Designing a minibinder for an Albimonas transcriptional regulator

This site asks a binder to cover a small hydrophobic patch while satisfying the polar groups around it: exposed backbone, serine and threonine hydroxyls, and several basic side chains. The target is a putative transcriptional regulator from Albimonas, possibly just one domain of it, and the binder is a helical protein of 77 residues. All structures and binding outcomes here are computed predictions, with no affinity measurements behind them.

Target sequence: MSTLARYRAEKGETQADFAARLGITQGFVSQLEKGRARPSLELAKRIEDATNGAVQMNSWFDALPSSETLAAE

Starting binder: MSVDDAYDLVAEIDPEFPQASESIQENGNFLRYFRLLLRRLEKSGKSPERKAEIKAAIRVIKLDFKNAGHLSEEELN

Folding the sequences together gives this model.
């Protein structure tokens, strides 16, 4: 289950309601939750803001360098 | 059909559509994109039945765009 799907379930918000808040389509929200698409960095920020930090920007990019990369430096 | 099923069917014509749909929504080039999909479908060599199925999928996606405020009812035609 994606982080966004978990957030929506917790808040009782439908894909359509969430999509409307973001100005995107319900179909695209479904694709994001299925992992068939990733949001742009700009959209990832808007989603993070719209969810008050519950769906963080980096949740879409699990393979991104993070503390592991910093440790290797 | 569901919107997810429609995405799968359109991917037969444009495999990058799921990822590209955000840019299309932001840039407002919806009609041009849907016309390009229909043109590609017509040239695809698919059976009349498969073409009809993919056209129905494109209509489902257009309706999803209308519900989000990206298309007017006139643009659904």
């Amino acid at each position: 289950m994606s982080t966004l799907a978990r957030y929506r379930a917790e808040k009782g918000e439908t894909q359509a309601d969430f999509a409307a808040r973001l100005g995107i389509t319900q179909g695209f929200v479904s694709q994001l939750e299925k992992g068939r698409a990733r949001p742009s960095l700009e959209l990832a920020k808007r989603i993070e803001d719209a969810t008050n930090g519950a769906v963080q920007m980096n949740s879409w990019f699990d393979a991104l360098p993070s503390s592991e990369t910093l440790a290797a430096e | 059909m569901s919107v997810d099923d429609a995405y799968d069917l359109v991917a037969e014509i444009d495999p990058e559509f799921p990822q590209a749909s955000e840019s299309i929504q932001e840039n407002g080039n919806f009609l041009r994109y849907f016309r390009l999909l229909l043109r590609r479908l017509e040239k695809s060599g698919k059976s009349p039945e498969r073409k009809a199925e993919i056209k129905a999928a494109i209509r489902v996606i257009k309706l999803d765009f209308k519900n989000a405020g990206h298309l007017s009812e006139e643009e659904l035609n």

In the starting model, the binder's first helix lies against target G27 and Q31, with D4 and D8 forming salt bridges to target K34 and R36. Its second helix spans target T25, F28 and the loop from A37 to S40, and its fourth gathers around target T25. Each round is compared with the baseline, the leading design at that point.

Round 1 makes the change F30A in the binder's third helix, which is predicted to stabilize the complex greatly. Neither side chain keeps any contact with the target, although binder S21 now rests against target F28. Removing the bulky ring may let the binder's helices settle differently. This becomes the baseline.

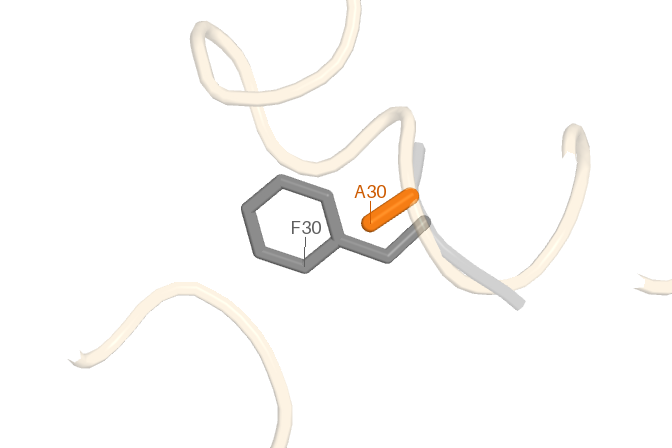
F30A, with the old side chain gray and the new one orange; target residues, blue in close-ups, are too distant to appear. Each close-up shows one of several predicted models, with close polar atoms joined by dashes; the text follows the consensus of the predictions, so the two can differ.

Round 2 combines V3I and E22Y, and is expected to reduce affinity. In the first helix, I3 touches target G27 as valine did. In the second, tyrosine lies against target I24, F28 and L43 but gives up glutamate's hydrogen bonds to the backbone and hydroxyl of target S40. Binder S21 also loses target F28. New contacts from binder D4 and P18 apparently fail to compensate, and the pair is dropped.

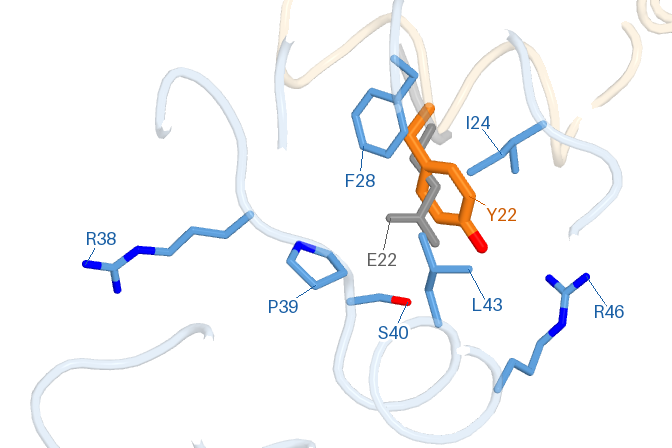
E22Y beside target I24, F28, S40 and L43.

In round 3, D8G, E22Y and D64L together are predicted to be very harmful. The variant has no reliable docked structure. It removes the carboxylates that engaged target R36, S40 and the backbone of Q26 and G27, one from each contacting helix, so the blame cannot be divided. The baseline stands.

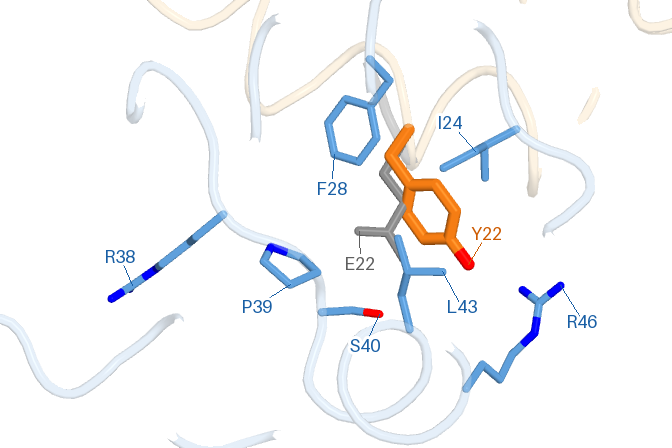
E22Y near target F28, S40 and L43.

Round 4 tries L63I in the fourth helix and S72T in the loop after it, a pair predicted to be harmless. Neither position engages the target before or after, and both changes are conservative. Binder D4 gains contact with target K34 to no evident benefit, and the baseline stays.

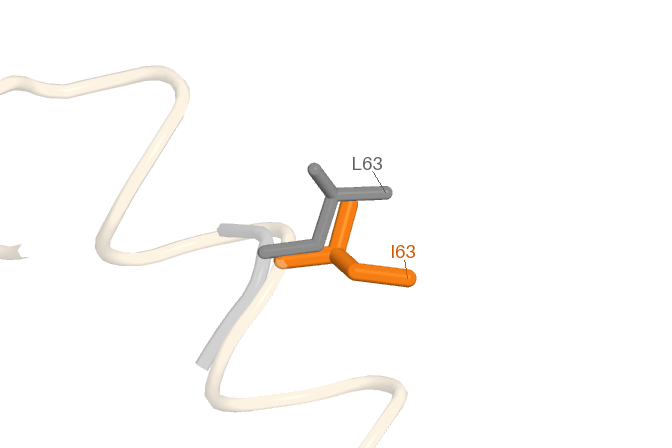
L63I, with no target residue near enough to draw.

Round 5 brings E22Q, N29I and S72T, which are predicted to boost binding. Glutamine keeps both hydrogen bonds to target S40 and still touches target F28 and L43. Positions 29, in the third helix, and 72 make no lasting target contact. Isoleucine might improve the binder's own packing, but no change is isolated here. All three enter the baseline.

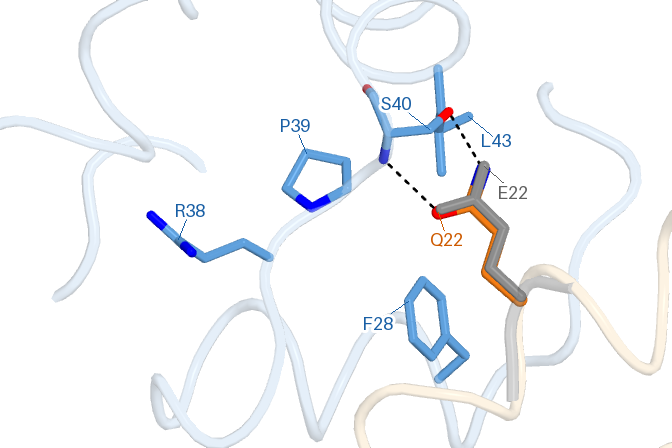
E22Q with target F28, S40 and L43.

With D64Q, round 6 is predicted to destabilize the complex severely. Glutamine keeps the contact with target T25 and the hydrogen bond to the target G27 backbone, and adds bonds to target Q26, while binder Y7 gains one to the target F28 backbone. More hydrogen bonds need not help. Target Q26 and G27 begin a helix, where exposed backbone NH groups probably prefer a short, negatively charged partner. Aspartate stays.

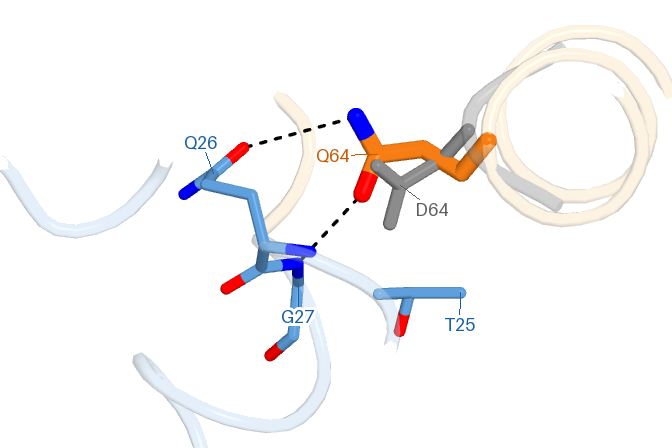
D64Q against target T25, Q26 and G27.

Round 7, P18I in the second helix, is expected to leave affinity about the same. Proline only grazes target F28, Q31, R36 and A37, whereas isoleucine sits firmly against target Q31 and R36. Added hydrophobic contact with these polar side chains seems to be worth little, and proline remains.

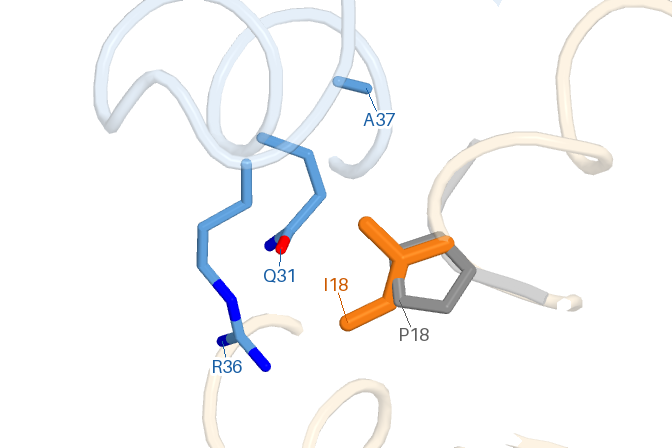
P18I beside target Q31, R36 and A37.

Round 8 pairs V3I with D4S in the first helix and is predicted to diminish binding. I3 again meets target G27. Aspartate had hydrogen-bonded to target S30 and Q31 and leaned on K34, but the shorter, neutral serine hardly reaches them. That loss is a plausible cause, though V3I is never tested alone. Neither is kept.

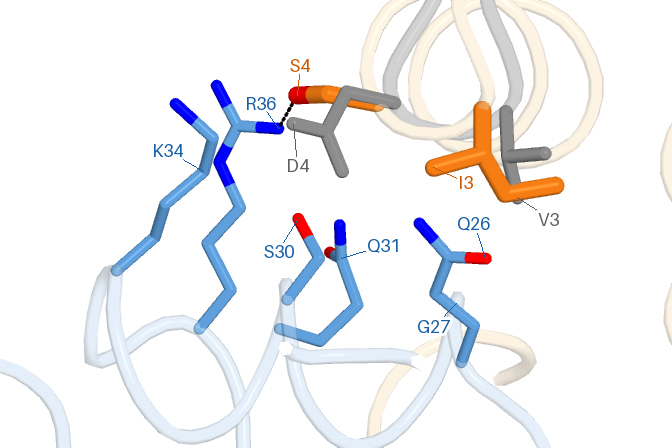
D4S and V3I near target G27, S30, Q31 and K34.

A30F, in round 9, is expected to reduce affinity sharply. The restored ring still makes no steady target contact, and binder Q22 even gains some contact with target S40. The result mirrors round 1 and again suggests an effect within the binder's fold. Alanine stays.

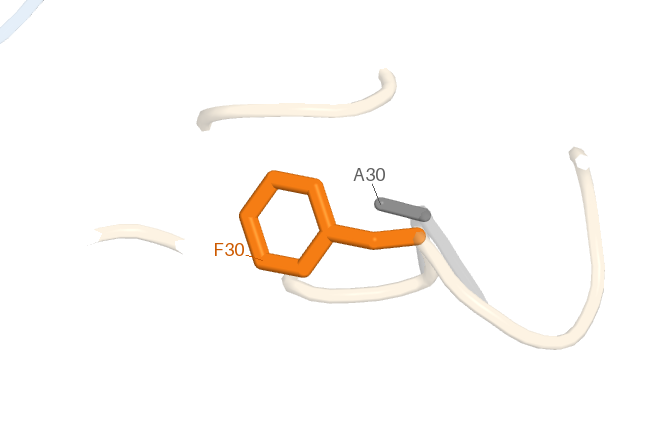
A30F, with no target residue in drawing range.

Round 10 introduces P18N and Q22R, predicted together to be highly harmful. Asparagine gains a hydrogen bond to target Q31. Arginine touches target F28, P39 and S40 but loses L43 and both bonds to S40. As with tyrosine, losing those bonds may be costly, and a positive charge may sit poorly near target R38 and R46. The baseline holds.

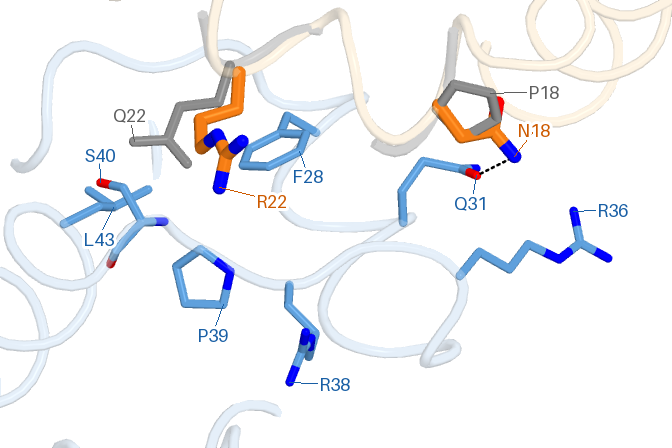
Q22R and P18N among target F28, Q31, P39, S40 and L43.

Round 11 tests I29E, which is predicted to diminish binding greatly. Neither residue has a steady target partner, so the interface offers no explanation. Since isoleucine also replaced asparagine in a favorable round, this third-helix position may prefer a hydrophobic side chain. I29 is retained.

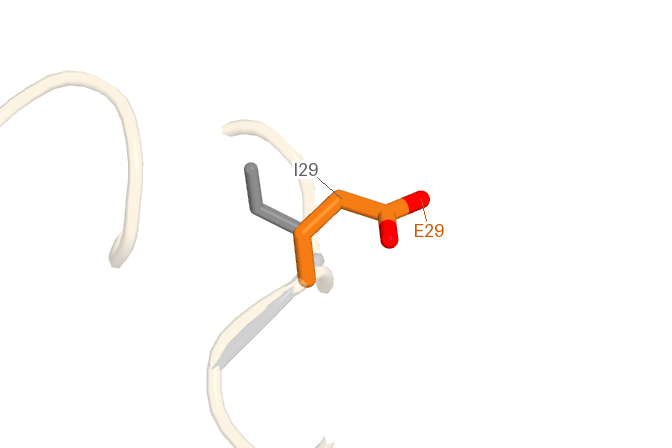
I29E, too far from the target for any of its residues to appear.

In round 12, Q22E with P48K is expected to enhance affinity. Glutamate keeps the hydrogen bonds to target S40 and the contacts with F28 and L43, and fits more closely against S40. Position 48, in the fourth helix, stays clear of the target, though lysine generally suits a helix better than proline. Either change could be responsible, and both join the baseline.

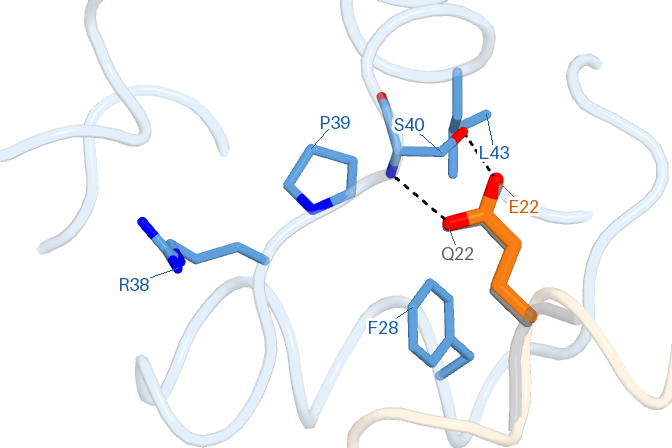
Q22E with target F28, S40 and L43.

Round 13 combines Y7P, Q25F and F65Y, and is predicted to destabilize the complex badly. No dependable binding mode emerges. Binder Y7 had covered target G27 and Q31, binder Q25 had hydrogen-bonded to target T25, and F65 had flanked that threonine. Proline may disrupt the first helix, and phenylalanine cannot replace those hydrogen bonds. The set is discarded.

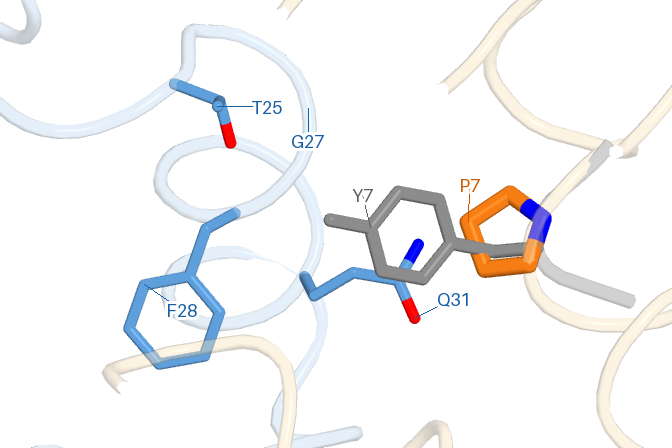
Y7P near target G27, F28 and Q31, with the variant laid onto the earlier design's pose.

For round 14, P18A and E22Q are predicted to diminish binding heavily. Position 18 shifts its contact from target R36 to Q31, while glutamine preserves the bonds to target S40. These modest differences do not explain so large a drop, particularly as Q22 served in an earlier baseline. Neither change is adopted.

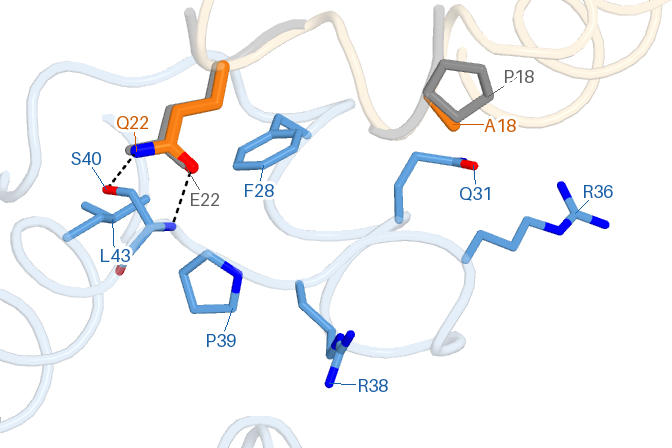
E22Q and P18A near target F28, Q31, R36 and S40.

Round 15, D64N, is predicted to be very harmful. Asparagine bonds to the side chain of target Q26 and the backbone of G27, but loses the Q26 backbone bond and the contact with target T25. Because it is nearly aspartate's size, this result and round 6 suggest that the charge itself matters. D64 stays.

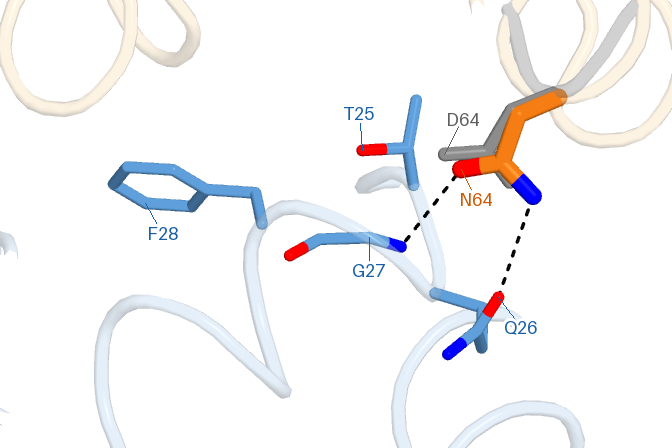
D64N against target T25, Q26 and G27.

Round 16 makes F65H and A68K in the fourth helix, which are expected to reduce affinity drastically. The variant cannot be placed on the target with confidence. Both original residues touched target T25, and a more polar ring or a long charged chain may suit that close fit poorly. The baseline is unchanged.

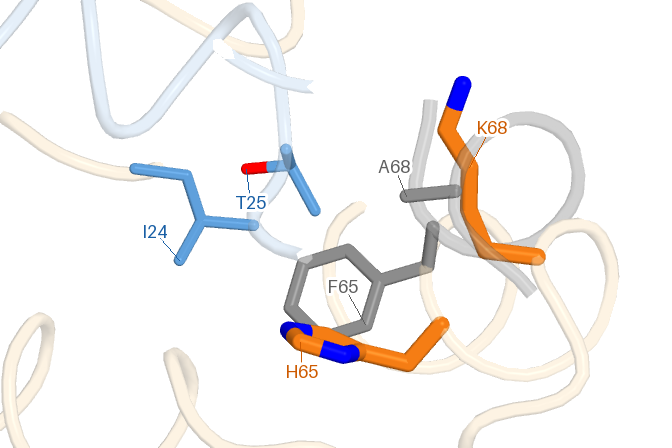
A68K and F65H beside target I24 and T25.

S21Y, Q25P and D64T, in round 17, are predicted to destabilize the complex profoundly. Again the docking is too uncertain to read. The changes put a large ring where serine met target F28, replace a hydrogen-bonding partner of target T25 with a helix breaker, and remove the aspartate facing target Q26 and G27. Any could contribute, and none is kept.

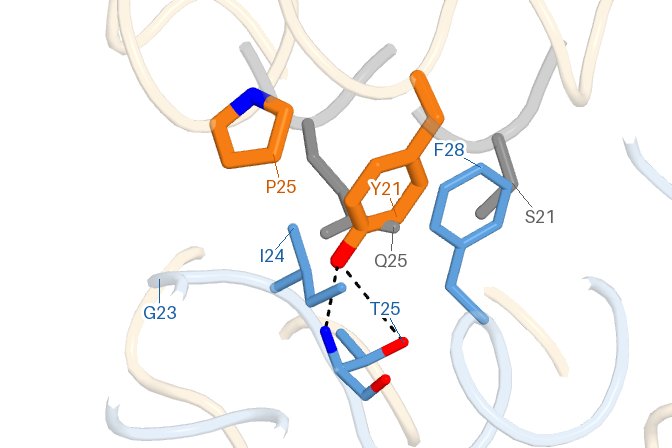
Q25P and S21Y near target T25 and F28.

Round 18 tests F65Y alone, and it is predicted to be harmless. Tyrosine rests against target T25 just as phenylalanine does, so the extra hydroxyl appears tolerated. This points toward Y7P or Q25F as the trouble in round 13. With no gain, F65 remains.

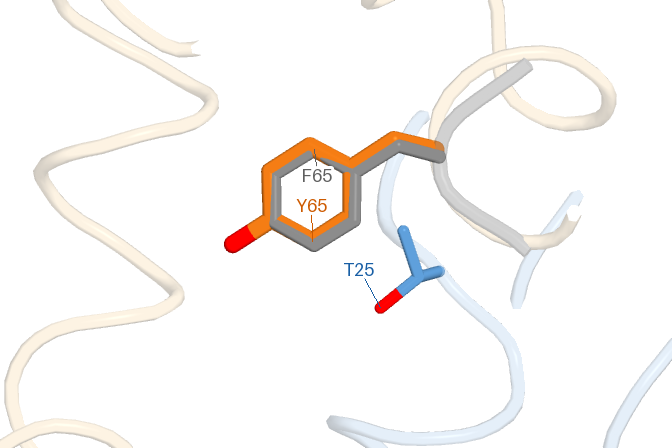
F65Y beside target T25.

The best design overall comes from round 12 and carries N29I, F30A, P48K and S72T. It has a confidently modelled interface and is predicted to bind far better than the start, although none of these four positions steadily touches the target.

Final binder: MSVDDAYDLVAEIDPEFPQASESIQENGIALRYFRLLLRRLEKSGKSKERKAEIKAAIRVIKLDFKNAGHLTEEELN

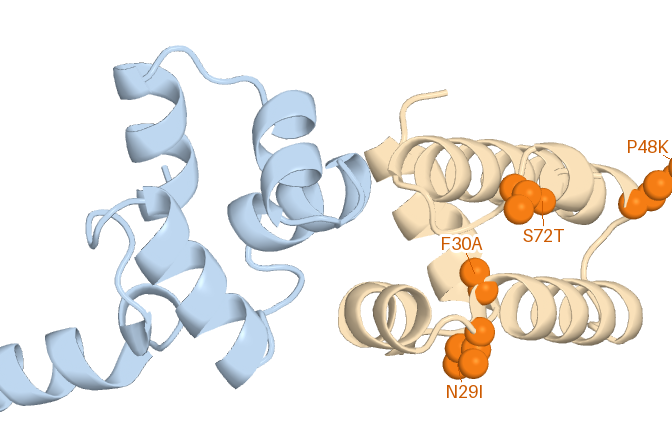
The final complex, with the target pale blue, the binder pale orange and side chains that differ from the start as orange spheres.

The predictions favor aspartate at binder position 64, facing the backbone of target Q26 and G27, where even close amide relatives fare badly. At 22 they favor glutamate, or in some backgrounds glutamine, which can hydrogen-bond to target S40 while lying across F28 and L43. Designs with tyrosine or arginine there lose ground. Around target T25, the favored designs keep binder Q25 for hydrogen bonds, phenylalanine or tyrosine at 65, and a small A68. They also retain D4 for target S30 and Q31, Y7 over target G27, and D8 for target R36, though these were only changed in combination. Behind the interface, the models prefer alanine at binder position 30 and isoleucine at 29. They argue against a bulky ring at 30, an acid at 29, new prolines in the contacting helices, and trading well-placed polar anchors for hydrophobic bulk.